# A nanobody at the surface of a phosphodiesterase delta subunit domain

The starting design is a nanobody that sits, mainly through its CDR3 loop, against a GMP phosphodiesterase delta subunit domain-containing protein from Ecdysozoa. All structures and outcomes here are computed predictions, not laboratory measurements.

Target: MSVVGKKLSSSIAAQGADTEGPSPTTPTAATGGTSVQSTVTPDYVLQLNKITDDYLCTPDANIYEIDFTRFKIRDLESGAVLFEIAKPSLSDITHTAGSDTKAKDSVASTTNDEPAGAPSAATTTTTGTEDTEETFEPNAGRYVRYQFTPQFLKLKTVGATVEFTVGSKSVKNFRMIERHFFKDRLLKTFDFEFGYCIPFSKNTCEHIYEFPTIPPDLVNEMIQHPFETRSDSFYFVDGCLVMHNKADYAYNGGL

Starting nanobody: QVQLVETGGGLVQTGGSLRLSCKASGRTSGINLMGWFRQAPGKERDFVAKIRGSDDRTTYADSVKGRFTISRDNASNMVYLLMNNLKPEDTAVYYCAARQRYPFLGGISSSTVYWGQGTQVTVSS

Numbering runs sequentially along each chain, without an antibody scheme. Binder Phe104, Leu105 and Ile108 lie among the target's aromatic strand residues, while binder Leu33, Phe37, Ala97 and Val113 surround target Phe136 in an acidic loop.

Each candidate makes substitutions in the reference, the best binder so far.

## CDR3 along the target's strands

What follows from Tyr102Leu + Tyr114Asn, when Tyr102 rests on target Ile85, Ala86 and Lys87, and Tyr114 grazes target Pro88?

The modelled interface deteriorates sharply. No reliable pose emerges, so lost aromatic packing is only a possible explanation.

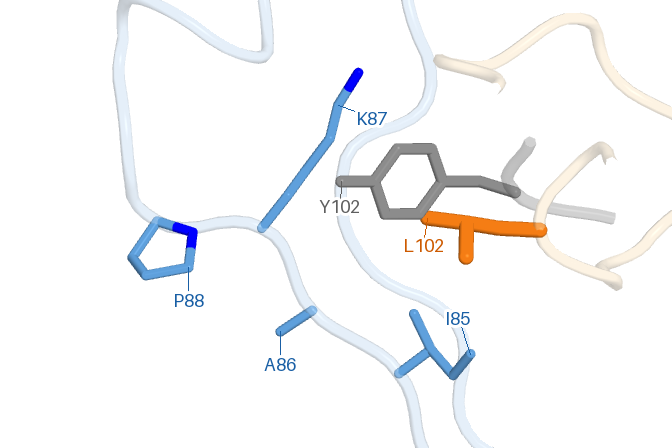
Tyr102Leu beside target Ile85 to Pro88, with the old side chain gray, the new one orange and target residues blue. Dashes in these pictures mark polar contacts in a single prediction; the text follows the consensus of the predictions, so the two can differ.

Arg57 has no lasting target contact, while Phe104 lies against target Phe68 to Phe71 and Ile85. How does Arg57Thr + Phe104Asp fare?

The deterioration is large, and the binder cannot be placed with confidence. Putting a carboxylate against this largely hydrophobic patch is probably costly.

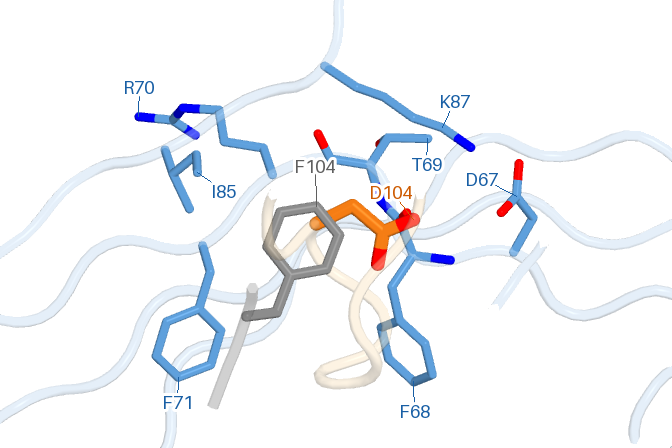
Phe104Asp, overlaid on the reference pose, near target Phe68, Phe71 and Ile85.

What about Arg57Asp + Thr112Ser, which reverses that arginine's charge and trims a threonine touching target Ile93?

The modelled interface holds about level. Asp57 sits near the like charge of target Glu134, and Ser112 only brushes target Lys87 and Pro88. In the shifted pose, binder Tyr114 reaches Ile93, perhaps compensating. The starting design remains the reference.

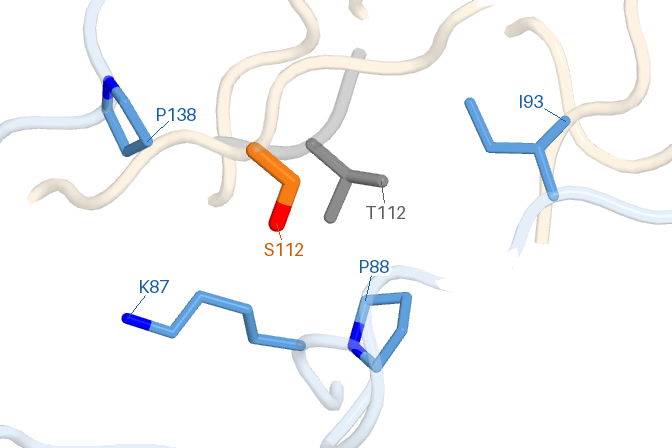
Thr112Ser near target Lys87, Pro88 and Ile93.

## The acidic loop and its neighbours

Ser29 has no steady partner, and Arg99 hydrogen-bonds to target Asn139 and the backbone of Thr132 and Glu133. What does Ser29Phe + Arg99Lys do?

The modelled interface improves, making this the reference. Lys99 forms a salt bridge with target Glu134, which binder Arg52 gives up, and bonds to Asn139 and the Thr135 and Glu137 backbone. Binder Lys50 gains target Glu133, and binder Arg101 gains Asn139. Phe29 finds no steady contact, so the reorganized polar network is the likelier cause, though neither substitution is tested alone.

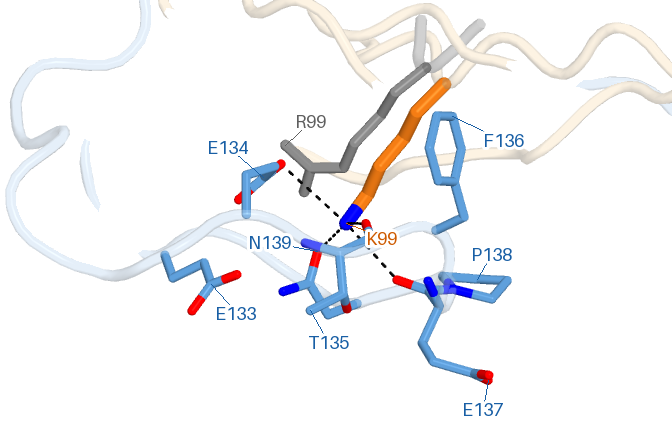
Arg99Lys along the target loop from Glu133 to Asn139.

How does Ser109Tyr + Thr112Ile turn out, given that Ser109 bonds to the backbone of target Gly141 and Thr112 touches target Pro88 and Ile93?

The modelled interface deteriorates greatly. Tyr109 keeps the backbone pairing and meets target Ala140 and Val144, while Ile112 retains only Ile93. The pose moves and binder Arg101 loses target Asn139, suggesting that the added bulk fits poorly.

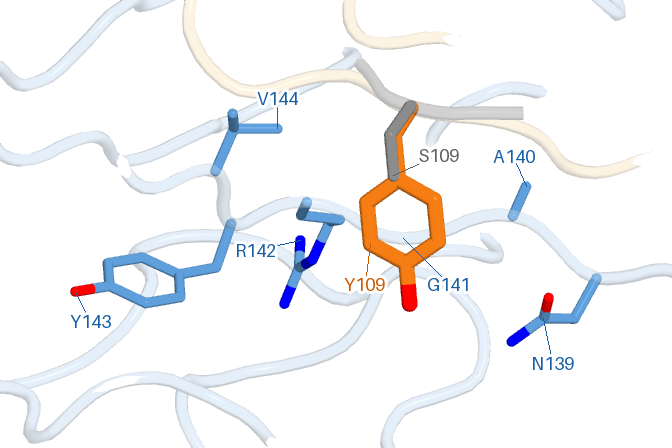
Ser109Tyr near target Ala140, Gly141 and Val144, with the old binder overlaid on the new pose.

## The hydrophobic pocket and its rim

Ser54 lacks a steady contact, and Leu105 touches target Phe71 and Tyr209. What comes of Ser54Ala + Leu105Ile?

A large deterioration follows. Ala54 stays free, Ile105 exchanges Tyr209 for target Ile73, and the repositioned binder loses its Lys50 bridge to target Glu133. Branching nearer the backbone may change how CDR3 sits.

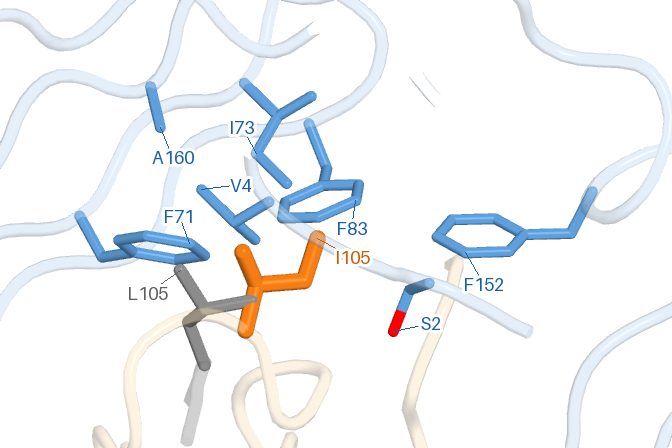
Leu105Ile near target Phe71, Ile73 and Phe83.

What is the effect of Tyr102Phe + Phe104Met, where Tyr102 covers target Ile85, Lys87 and Pro88, and Phe104 meets target Phe68, Thr69, Phe71 and Ile85?

This candidate improves the modelled interface and becomes the reference. Phe102 keeps the same partners, suggesting the hydroxyl is dispensable. Met104 lies along target Phe68 to Arg70, retaining its backbone bond to Tyr146. Its flexibility may permit the accompanying shift, in which binder Arg52 and Arg101 bridge to target Glu134 and Glu133 respectively, while binder Lys50 loses its bridge.

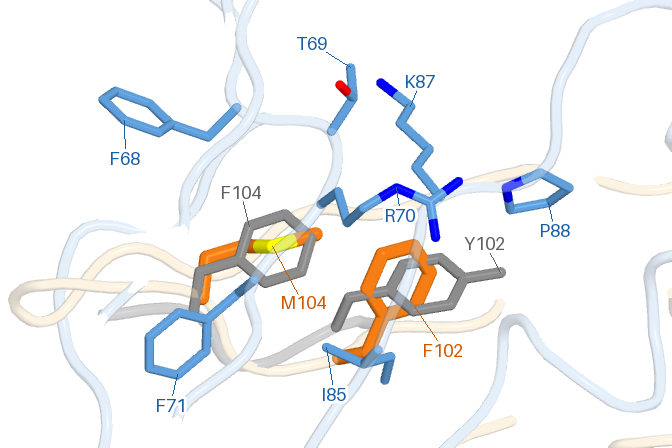
Tyr102Phe + Phe104Met against target Phe68 to Phe71, Ile85, Lys87 and Pro88.

Ile108 contacts target Phe68, Tyr235 and Asn245, and Thr112 still meets target Pro88 and Ile93. Where does Ile108Asn + Thr112Val lead?

The modelled interface improves, and both substitutions enter the reference. Val112 adds packing against target Lys87, to which binder Ser110 regains a hydrogen bond. Asn108 keeps only Phe68, so its contacts do not explain the gain. A nonpolar side chain of threonine's size may suit position 112, but the effects cannot be separated.

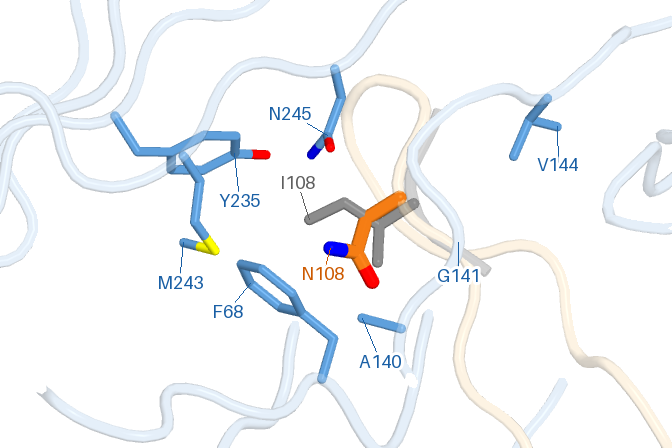
Ile108Asn near target Phe68, Tyr235 and Asn245.

What happens with Leu33Met + Gly107Tyr, when Leu33 touches target Glu133, Thr135 and Phe136, and the Gly107 backbone bonds to target Tyr143 and Tyr146?

The modelled interface deteriorates severely. Met33 stays on the acidic loop, and Tyr107 reaches pocket residues including target Phe68, Val162 and Phe194. However, the glycine's bonds vanish, the pose shifts, and binder Arg52 and Lys99 lose their salt bridges. The new packing apparently cannot repay these losses.

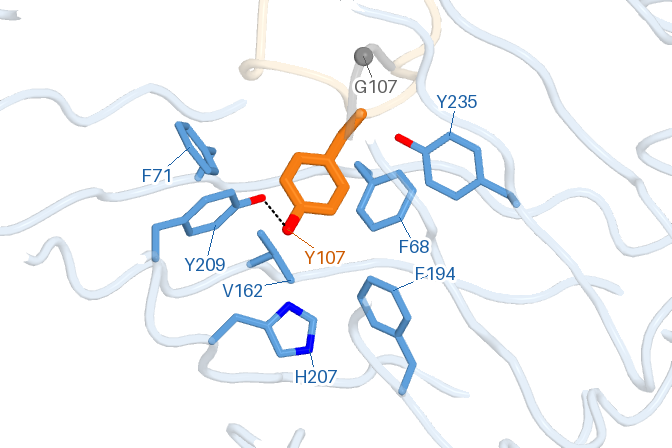
Gly107Tyr among target Phe68, Phe194, Tyr209 and Tyr235, with the old binder overlaid on the new pose.

And Gly107Leu + Tyr114Gly, which replaces the same glycine and a tyrosine resting on target Ile93?

Here the deterioration is steep, with no dependable pose. Position 107 may need glycine's small size, although losing Tyr114 could also matter.

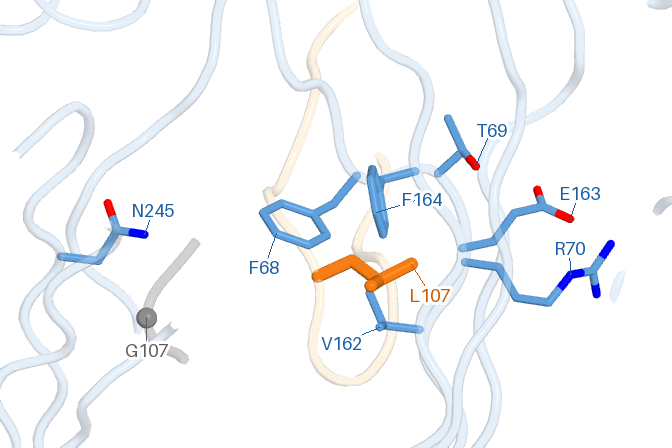
Gly107Leu, overlaid on the reference pose, near target Phe68, Val162 and Asn245.

Pro103 leans on target Ile85, and the Gly106 backbone bonds to target Ser233. How does Pro103Ser + Gly106Lys compare?

The modelled interface deteriorates heavily. Ser103 bonds to target Thr124, and Lys106 reaches target Met176 and Tyr209. As the pose moves, binder Lys99 and Arg101 lose their bridges to target Glu133. Burying a charge and losing proline's rigidity are both plausible costs.

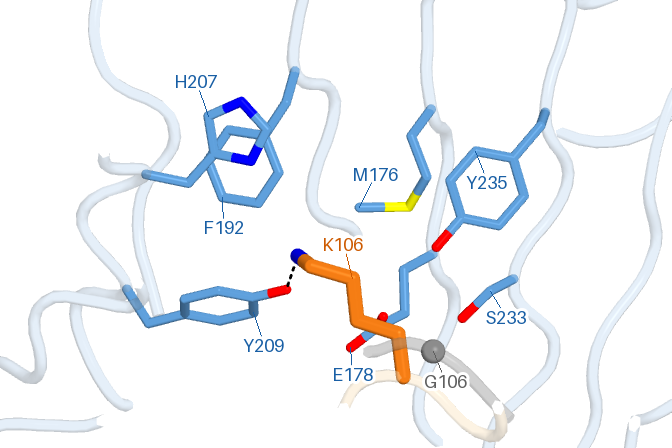
Gly106Lys near target Met176, Tyr209 and Ser233.

## Between the acidic loop and the pocket

What does Arg27Asn + Arg101Glu bring, given that Arg27 touches target Glu114 and Arg101 engages target Glu133 and Asn139?

It brings a large deterioration. Asn27 and Glu101 merely skim target Ala116 and Thr127 respectively, and binder Arg52 and Lys99 lose their salt bridges. The acidic loop probably repels the new glutamate.

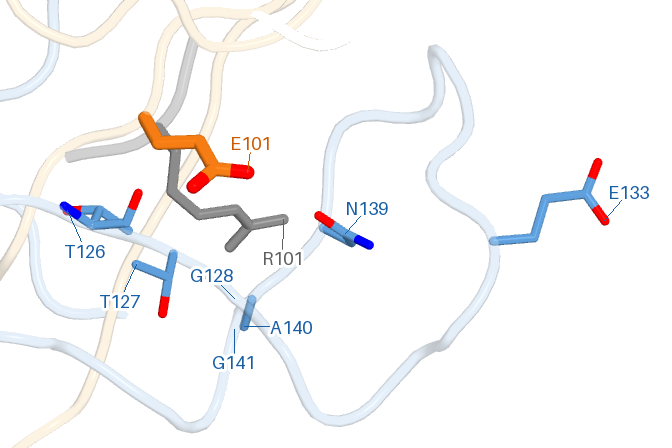
Arg101Glu near target Thr127, Glu133 and Asn139.

Leu105 now nestles among target Phe71, Val162, Met176 and Tyr209, beside Gly106 and its bond to target Ser233. What results from Leu105Tyr + Gly106Asp?

The modelled interface deteriorates drastically, leaving the pose uncertain. A larger ring may crowd the pocket, and aspartate may be costly to bury.

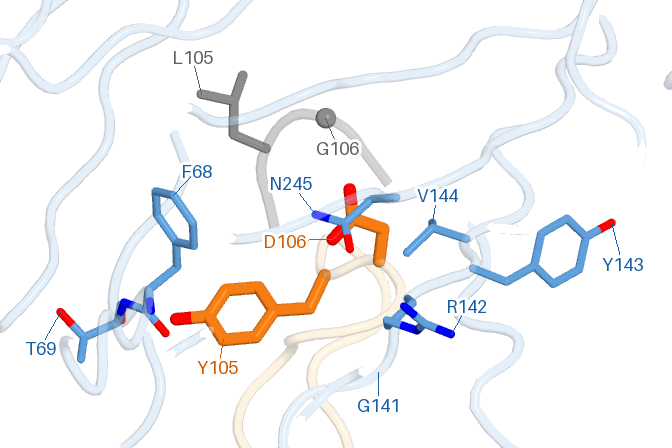
Leu105Tyr + Gly106Asp, overlaid on the reference pose, near target Phe68, Tyr143 and Asn245.

How about Lys99Ile + Leu105Ile, altering that pocket leucine and a lysine that now bridges to target Glu133 and hydrogen-bonds along its loop?

The deterioration is pronounced, and no trustworthy pose is found. Isoleucine cannot supply lysine's polar bonds, and Leu105Ile may add its own cost, having accompanied an earlier decline.

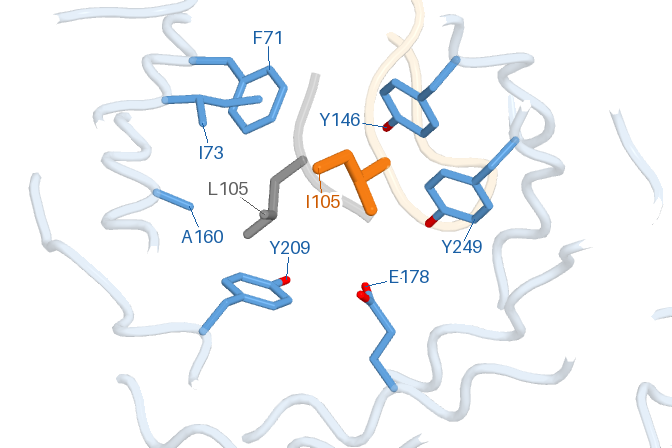
Leu105Ile, overlaid on the reference pose, near target Phe71, Ile73 and Tyr209.

Arg101 holds target Glu133 and Asn139, while Phe102 spans target Ile85 to Pro88. What does Arg101Leu + Phe102Leu change?

The modelled interface deteriorates, plainly but not drastically. Leu101 touches target Thr132, Leu102 keeps only Ile85 and Lys87, and binder Lys99 loses its Glu133 bridge. Lost charge pairing and reduced packing may both contribute.

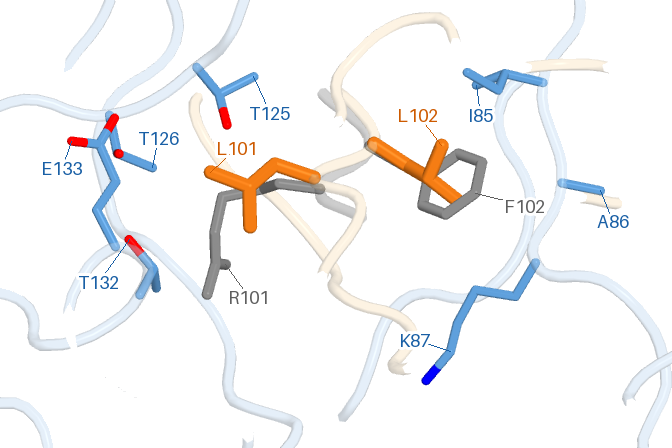
Arg101Leu + Phe102Leu near target Ile85, Lys87, Thr132 and Glu133.

Where does Lys50Tyr + Ser54Leu land, when Lys50 touches target Phe136 and bonds to the Glu134 backbone, and Ser54 now meets target Thr129?

The modelled interface deteriorates by a wide margin. Tyr50 keeps Phe136 but loses the hydrogen bond, and Leu54 hardly reaches the target. Binder Lys99 switches from target Glu133 to Glu134, and binder Arg52 loses its bridge, suggesting a disturbed charge network.

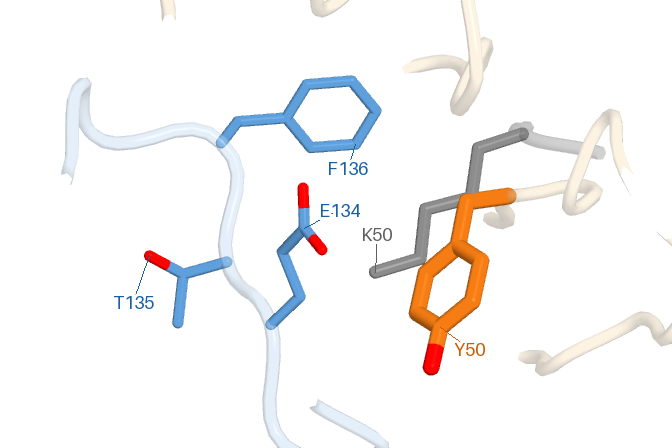
Lys50Tyr beside target Glu134, Thr135 and Phe136.

## The whole interface

The best design carries Ser29Phe + Arg99Lys + Tyr102Phe + Phe104Met + Ile108Asn + Thr112Val. Its modelled interface is confidently predicted and greatly improved over the start, with binder Phe29 now touching target Ile85.

Final nanobody: QVQLVETGGGLVQTGGSLRLSCKASGRTFGINLMGWFRQAPGKERDFVAKIRGSDDRTTYADSVKGRFTISRDNASNMVYLLMNNLKPEDTAVYYCAAKQRFPMLGGNSSSVVYWGQGTQVTVSS

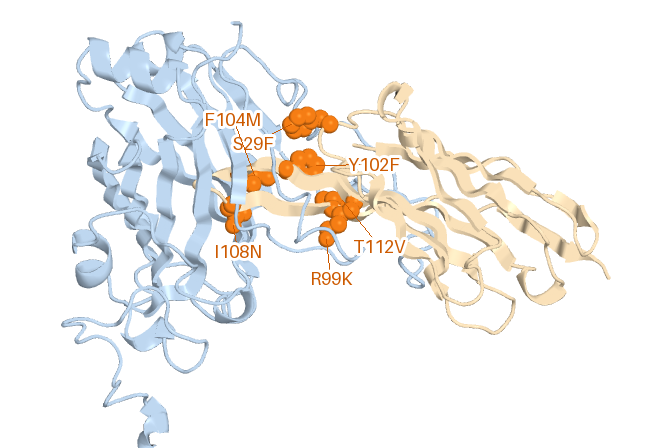
The final complex, with the target pale blue, the binder pale orange and side chains that differ from the start as orange spheres.

Because substitutions come in pairs, preferences at single positions are inferences. At the target's acidic loop, the predictions favor positive side chains at binder positions 50, 52, 99 and 101, with nonpolar residues around target Phe136. Along the strands and pocket, they favor a binder with an aromatic ring at 102, a flexible hydrophobic residue at 104, leucine at 105 and glycines at 106 and 107. Asparagine at 108, hydrogen-bonding serines at 109 to 111 and a compact valine at 112 complete the fit.

The predictions disfavor charges at binder positions 104 and 106, bulk at 107 and 109, and removal of the positive residues facing the acidic loop. Extra pocket contacts appear to be a poor trade when they cost the binder its backbone hydrogen bonds and salt bridges.